The target is an ArsR family transcriptional regulator from Bacillota, possibly a single domain of it.

Target sequence: MDIRELADVFKVLGDPTRLQILTLLNVRDCCVCELVPLFGISQPAVSKHLARLRTVRLVTETRRGQWVFYSINRERLKEVVAAIDPLPGLSGPLKELANRGPAPMCSAEPATGTPAAGTPTAVIKGEVR

Starting binder: SDDDDEFIAFTDQAAEEARQNGYDDLEDLFDALDDGTITSTPSLTIILRYAGRSKSFLRKILS

The two are predicted to dock like this:
Amino acid sequence: MDIRELADVFKVLGDPTRLQILTLLNVRDCCVCELVPLFGISQPAVSKHLARLRTVRLVTETRRGQWVFYSINRERLKEVVAAIDPLPGLSGPLKELANRGPAPMCSAEPATGTPAAGTPTAVIKGEVR
Amino acid sequence: SDDDDEFIAFTDQAAEEARQNGYDDLEDLFDALDDGTITSTPSLTIILRYAGRSKSFLRKILS
């Protein structure tokens, strides 16, 4: 699993509703209709969350007659846990960050490097959000 | 469990910290991770903390 795949998983996990869905599916497999009453959102919104979880393969879909059940993909969860430790695309940056430590400002990075770069929300050099 | 609730609350806190560092939400932060455009120590710190906490959450589901 590379950093791109792992970042996709983090994007999907970065939502409290999707985390709650995972904890509920850990209790037992569910269809959408069982999940909807537990949240204050619409059935299409729950289905969208499940689609996001399925896209990164954290859940699987099984048809049983006219019903669609969702289950935790435990094999995928094992893959994700193994990939988190270590983070493959960040080994260099993480080692550099760890080596910096809480150093005094006078021993900081190259001369012009400041933590805030001088702007609170925008880059002066022509990138504005 | 209480550990699950803690990670859900931490996810909300991490999203707020991401906004304070110029990202719309955690998804935007992780897009920048994917693109290799993370340059600030606070943003890397958010990613590291989230990775550690998400690992614990997923391991608990597996247990």

Every structure and binding verdict here is a computed prediction, not a measurement.

## Position 30

With glutamate in place of Phe30, predicted recognition of the target is far poorer, and no reliable pose emerges. In the starting design, our first incumbent, this second-helix ring lies against target Phe10 and Lys11. A carboxylate probably cannot replace that nonpolar surface, even with a lysine nearby.

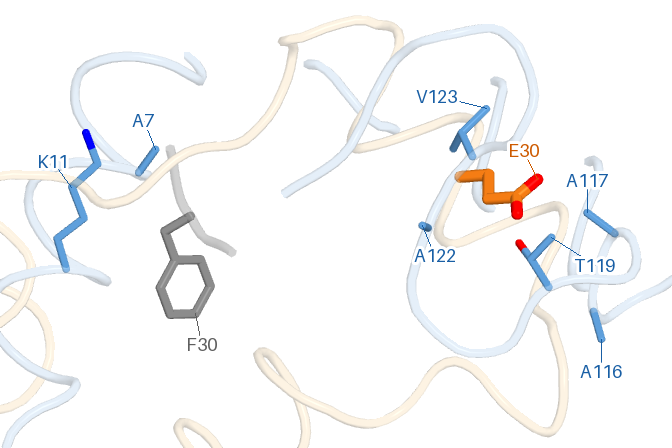
Glutamate (orange) in place of Phe30 (gray), overlaid on the incumbent's pose, with target residues including Ala7 and Lys11 in blue. Only one of the repeated predictions is pictured each time, with dashes for its possible hydrogen bonds; the text goes by what most predictions agree on, which may be fewer bonds.

## Positions 27, 41 and 47

This variant has glutamine in place of Glu27, valine in place of Thr41 and proline in place of Ile47. Its predicted binding is severely impaired, with no dependable pose. In the incumbent, Glu27 pairs with target Arg52, Thr41 meets target Leu97, and Ile47 grazes target Leu90. Losing a salt bridge could hurt, as could proline in a helix, but the effects cannot be separated.

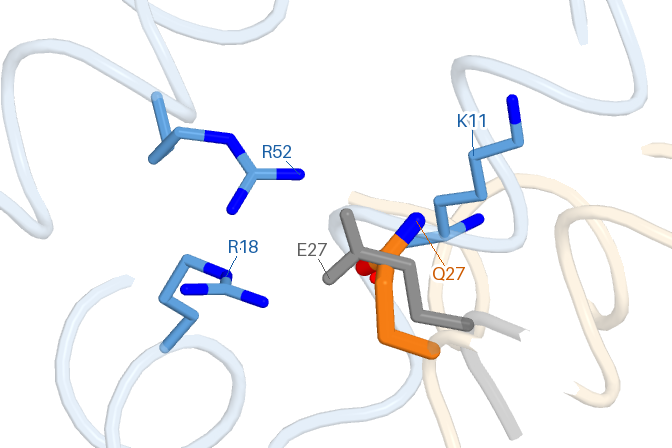
Glutamine in place of Glu27, overlaid on the incumbent's pose near target Lys11, Arg18 and Arg52.

## Position 61

Valine in place of Ile61 yields a binder expected to grip far less firmly, and its placement is uncertain. Ile61, in the third helix, touches target Asn26 and Leu77, while its backbone hydrogen-bonds to target Arg74. Valine is just one carbon smaller, and these contacts do not explain so large a loss.

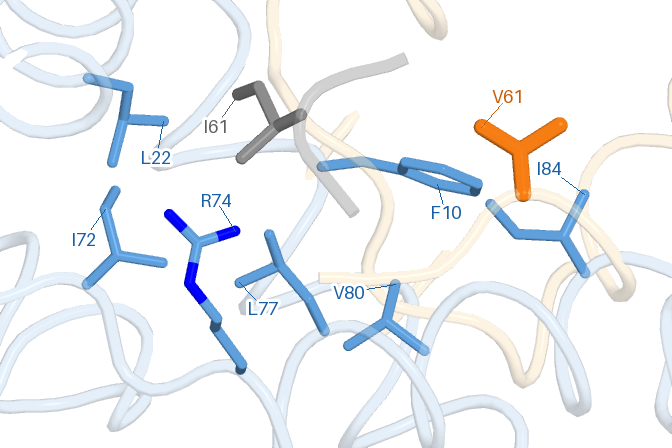
Valine in place of Ile61, overlaid on the incumbent's pose near target Ile72, Arg74 and Leu77.

## Position 55

Valine in place of Lys55 is predicted to be unfavorable. This third-helix lysine runs along target Val81 and Ile84 and forms a salt bridge with target Asp85. Valine keeps only Ile84, and some packing elsewhere slips, although binder Arg59 takes up the bridge to Asp85. The site seems to suit a long, positively tipped chain.

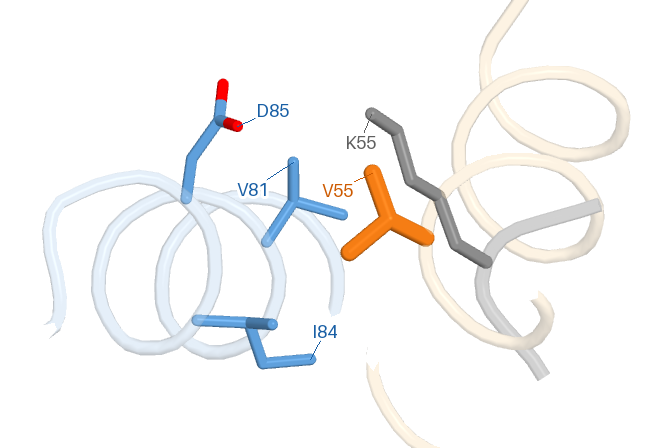
Valine in place of Lys55, with target Val81, Ile84 and Asp85.

## Position 62

With tyrosine in place of Leu62, modelled recognition is much poorer, leaving no trustworthy pose. Leu62 sits near the binder's end, among target Arg74, Leu77 and Lys78. A rigid phenol ring may be too bulky for the space that leucine fills.

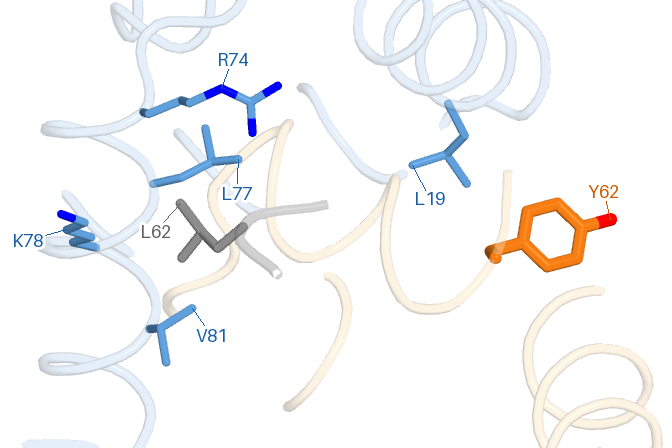
Tyrosine in place of Leu62, overlaid on the incumbent's pose near target Arg74, Leu77 and Lys78.

## Position 33

The variant with valine in place of Leu33 is greatly impaired in predicted binding and has no well-defined pose. From the second helix, Leu33 reaches target Ile3 and Leu90. Valine probably falls short of them, and its branching near the backbone also suits a helix less well.

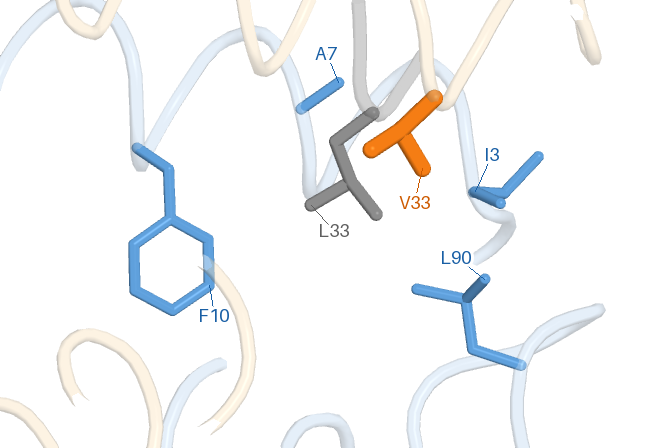
Valine in place of Leu33, with target Ile3, Ala7, Phe10 and Leu90.

## Position 57

Methionine in place of Phe57 gives a far weaker computed grip, without a settled pose. The third-helix ring covers target Leu19, Leu22 and Thr23. Methionine is also hydrophobic, but its narrow, flexible chain may cover this patch poorly.

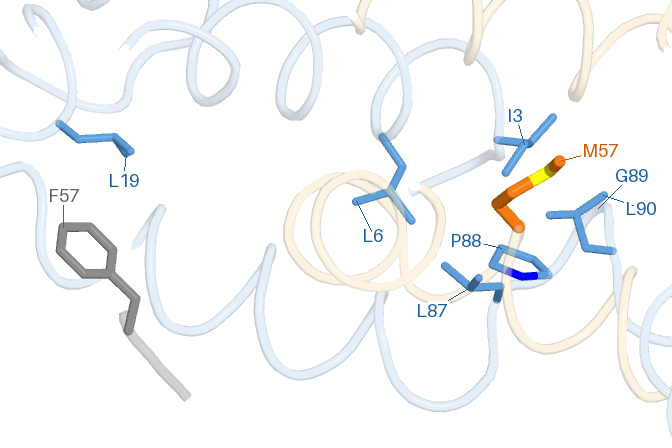
Methionine in place of Phe57, overlaid on the incumbent's pose, with target residues including Leu6, Leu19 and Leu87.

## Positions 8, 26 and 58

Together, valine in place of Ile8, phenylalanine in place of Leu26 and alanine in place of Leu58 are predicted to be highly unfavorable, and the pose is unresolved. In the incumbent, Ile8 meets target Pro16, Leu19 and Gln20; Leu26 meets target Gly14; and Leu58 meets target Leu77, Val80 and Val81. Either lost packing or added bulk could be responsible.

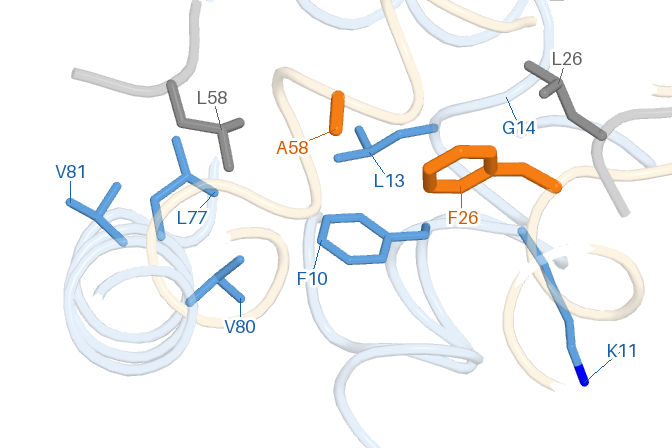
Alanine in place of Leu58 and phenylalanine in place of Leu26, overlaid on the incumbent's pose near target Gly14, Leu77, Val80 and Val81.

## Position 50

With phenylalanine in place of Tyr50, predicted recognition is far better, and this variant becomes the incumbent. The third-helix tyrosine lies against target Phe10 and Leu13 and hydrogen-bonds to the backbone of target Leu13 and Gly14. Phenylalanine gives up that bonding, keeps the packing and extends it to Gly14. Burying a hydroxyl means stripping away its water, and here the hydrogen bonding may not repay the cost.

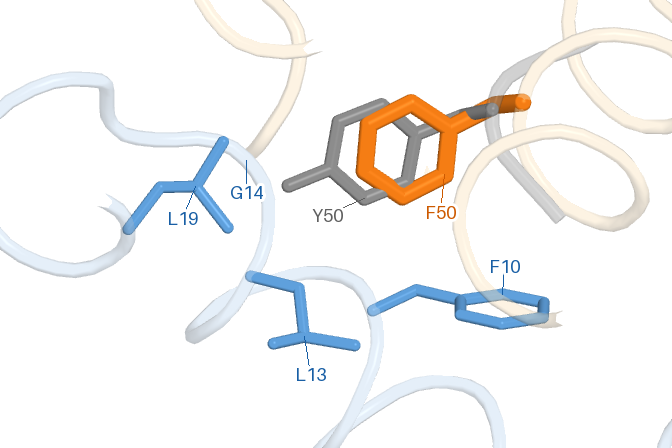
Phenylalanine in place of Tyr50, with target Phe10, Leu13, Gly14 and Leu19.

## Position 26

Taken alone, phenylalanine in place of Leu26 leaves predicted binding badly impaired. Both side chains reach target Gly14 from the second helix, but the pose shifts and binder Leu44 loses target Pro93. Glycine lets a partner approach the backbone closely, so a larger ring may push the binder out of position.

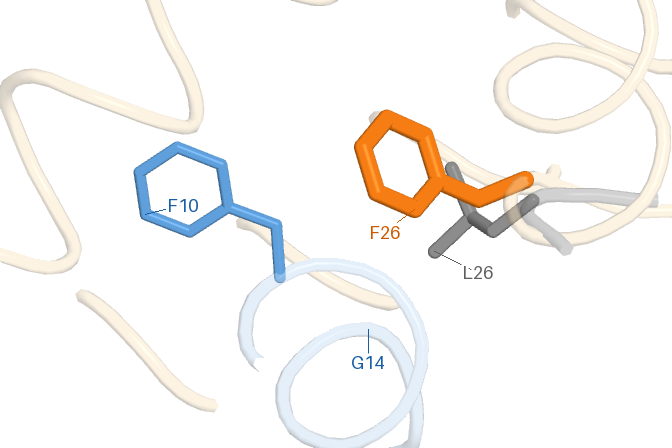
Phenylalanine in place of Leu26, with target Phe10 and Gly14.

## Position 39

Serine in place of Thr39 yields a binder expected to grip about as firmly, so the incumbent stays. Neither residue makes a lasting target contact from this loop. The pose moves and binder Leu44 again leaves target Pro93, which suggests that this loss alone does not explain the previous result.

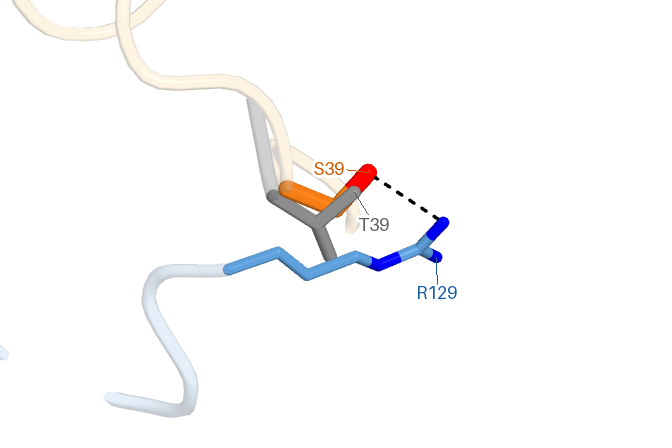
Serine in place of Thr39, with the incumbent overlaid on the new pose and target Arg129 drawn.

## Position 33 again

Tryptophan in place of Leu33 is computed to be favorable and joins Phe50 in the new incumbent. Leucine touches target Ile3, Ala7 and Leu90. In a shifted pose, tryptophan spreads across target Ile3, Leu6, Ala7, Phe10, Leu87 and Pro88, and hydrogen-bonds to the Pro88 backbone. Read alongside the valine result, this suggests a roomy hydrophobic pocket that leucine only partly fills.

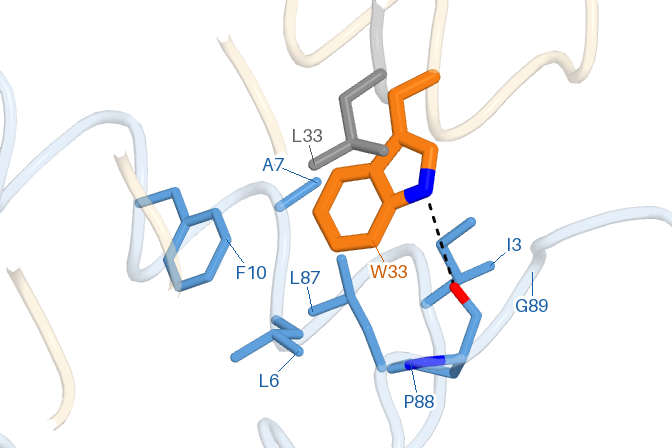
Tryptophan in place of Leu33, with target Ile3, Leu6, Ala7, Phe10, Leu87 and Pro88.

## Position 12

With arginine in place of Asp12, predicted recognition is essentially intact, and the incumbent stands. Aspartate only brushes target Pro16 from the first helix, whereas arginine rests on it; meanwhile, binder Trp33 loses its packing on target Pro88. The position appears to accept either charge.

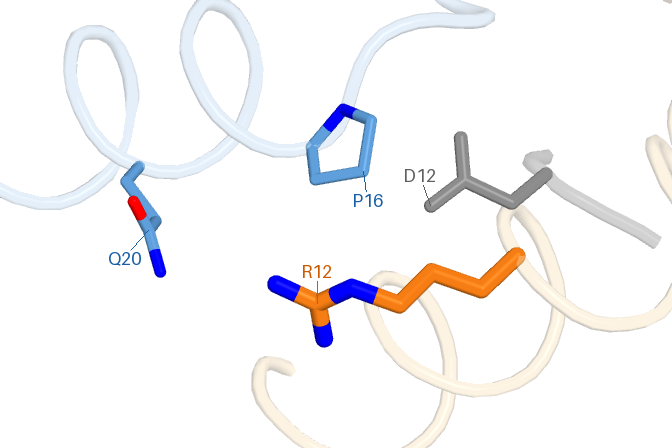
Arginine in place of Asp12, with target Pro16 and Gln20.

## Positions 12, 59 and 61

Combining asparagine in place of Asp12, lysine in place of Arg59 and asparagine in place of Ile61 impairs predicted binding. Position 12 still skims target Pro16, and position 59 still meets target Val81. Asn61 retains the backbone bond to target Arg74 and gains a hydrogen bond to target Asn26, but gives up target Ile72 and Leu77. That lost nonpolar contact is a plausible cause, though no variant isolates it.

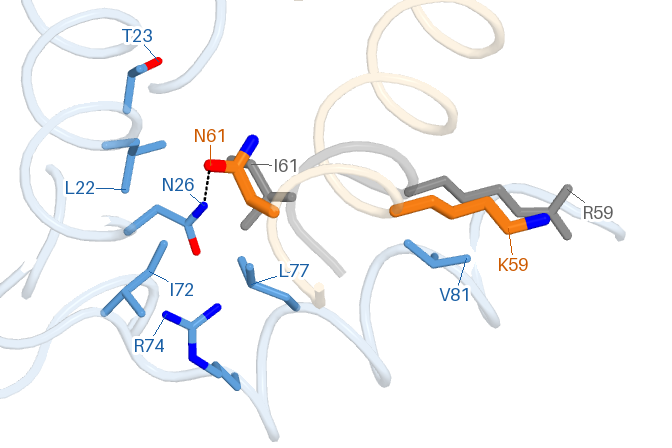
Asparagine in place of Ile61 and lysine in place of Arg59, with target Asn26, Ile72, Arg74, Leu77 and Val81.

## Position 45

Serine in place of Thr45 leaves the expected grip much the same and is not carried forward. Neither side chain consistently reaches the target from this third-helix position, so removing a methyl group probably matters little.

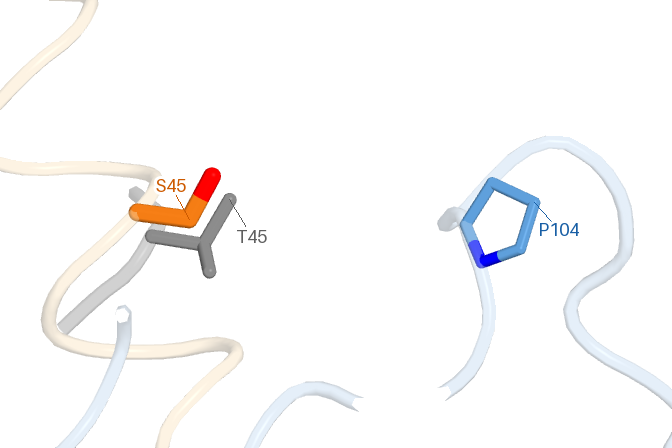
Serine in place of Thr45, with target Pro104.

## Position 50 again

Tyrosine in place of Phe50 is predicted to be strongly unfavorable. The hydrogen bonding to the backbone of target Leu13 and Gly14 returns, and the packing on Gly14 goes. The preference for a plain ring thus holds with binder Trp33 present: an added hydrogen bond need not improve an interface.

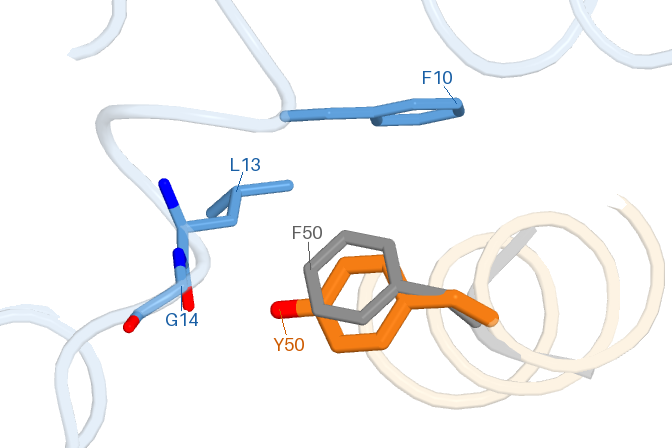
Tyrosine in place of Phe50, with target Phe10, Leu13 and Gly14.

## Position 57 again

With methionine in place of Phe57 in the present incumbent, modelled recognition is again far poorer, and no convincing pose forms. Binder Phe50 and Trp33 apparently cannot make up for losing the ring over target Leu19, Leu22 and Thr23.

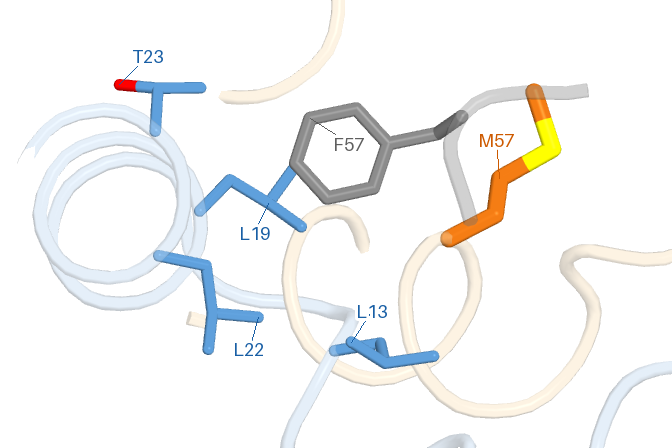
Methionine in place of Phe57, overlaid on the incumbent's pose near target Leu13, Leu19, Leu22 and Thr23.

## Position 55 again

The variant with isoleucine in place of Lys55 is sharply impaired in predicted binding. It keeps target Val81 and Ile84 but loses the salt bridge to target Asp85, and binder Ala51 and Trp33 lose contact with target Leu87 and Pro88, respectively. Isoleucine and valine both lack the charge and branch near the backbone, and either feature could contribute.

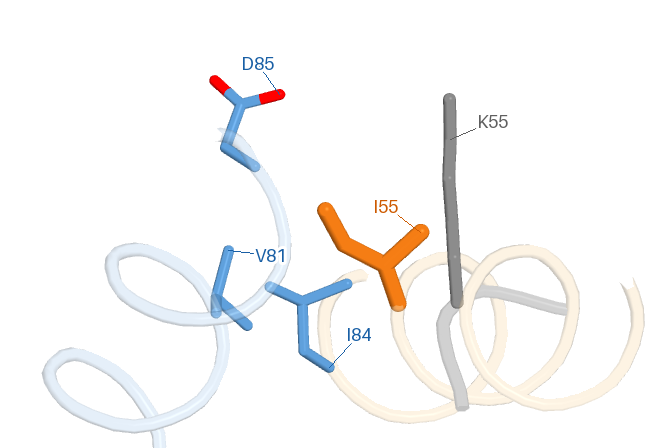
Isoleucine in place of Lys55, with target Val81, Ile84 and Asp85.

## Positions 12, 34 and 45

Arginine in place of Asp12, alanine in place of Asp34 and asparagine in place of Thr45 yield a binder predicted to grip more firmly, and all are carried forward. Arg12 rests on target Pro16, while Asn45 has no regular partner. Ala34 still touches target Arg4, but the salt bridge passes to binder Asp35. Binder Asp31 gains packing on target Lys11, though it also nears the like-charged target Asp8. Arg12 alone made little difference, so the gain may come from the other edits or from the combination.

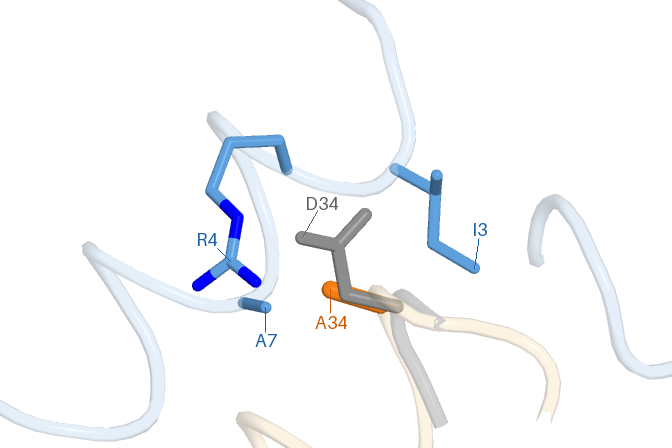
Alanine in place of Asp34, with target Ile3, Arg4 and Ala7.

## What the target asks of a binder

The best design carries Arg12, Trp33, Ala34, Asn45 and Phe50. Its modelled interface is confident, and it is predicted to bind far better than the starting design.

Final binder: SDDDDEFIAFTRQAAEEARQNGYDDLEDLFDAWADGTITSTPSLNIILRFAGRSKSFLRKILS

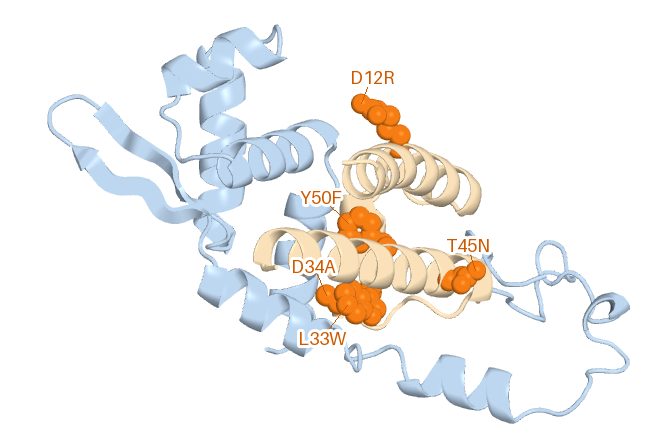
The final complex, with the target pale blue, the binder pale orange and side chains that differ from the start as orange spheres.

The predictions favor well-fitted hydrophobic side chains at the heart of this interface. Binder positions 30, 50 and 57 do best with phenylalanine, against target Phe10 and Lys11, target Leu13 and Gly14, and target Leu19 and Leu22, respectively. Position 33 rewards tryptophan, which fills the space between the target's first helix and its Leu87 loop. Binder Leu26 is preferred beside target Gly14, and Ile61 and Leu62 around target Leu77. Binder Ile8 and Leu58 add packing but are never tested alone.

Among charged residues, the predictions favor binder Lys55 opposite target Asp85. Binder Glu27, Asp31 and Asp35 complement target Arg4, Lys11, Arg18 and Arg52, although their individual worth is unknown. Binder positions 12, 39 and 45 tolerate the edits tried.

The predictions argue against glutamate at binder position 30, a hydroxyl on the ring at 50, larger rings at 26 or 62, valine at 33 or 61, methionine at 57, and valine or isoleucine at 55.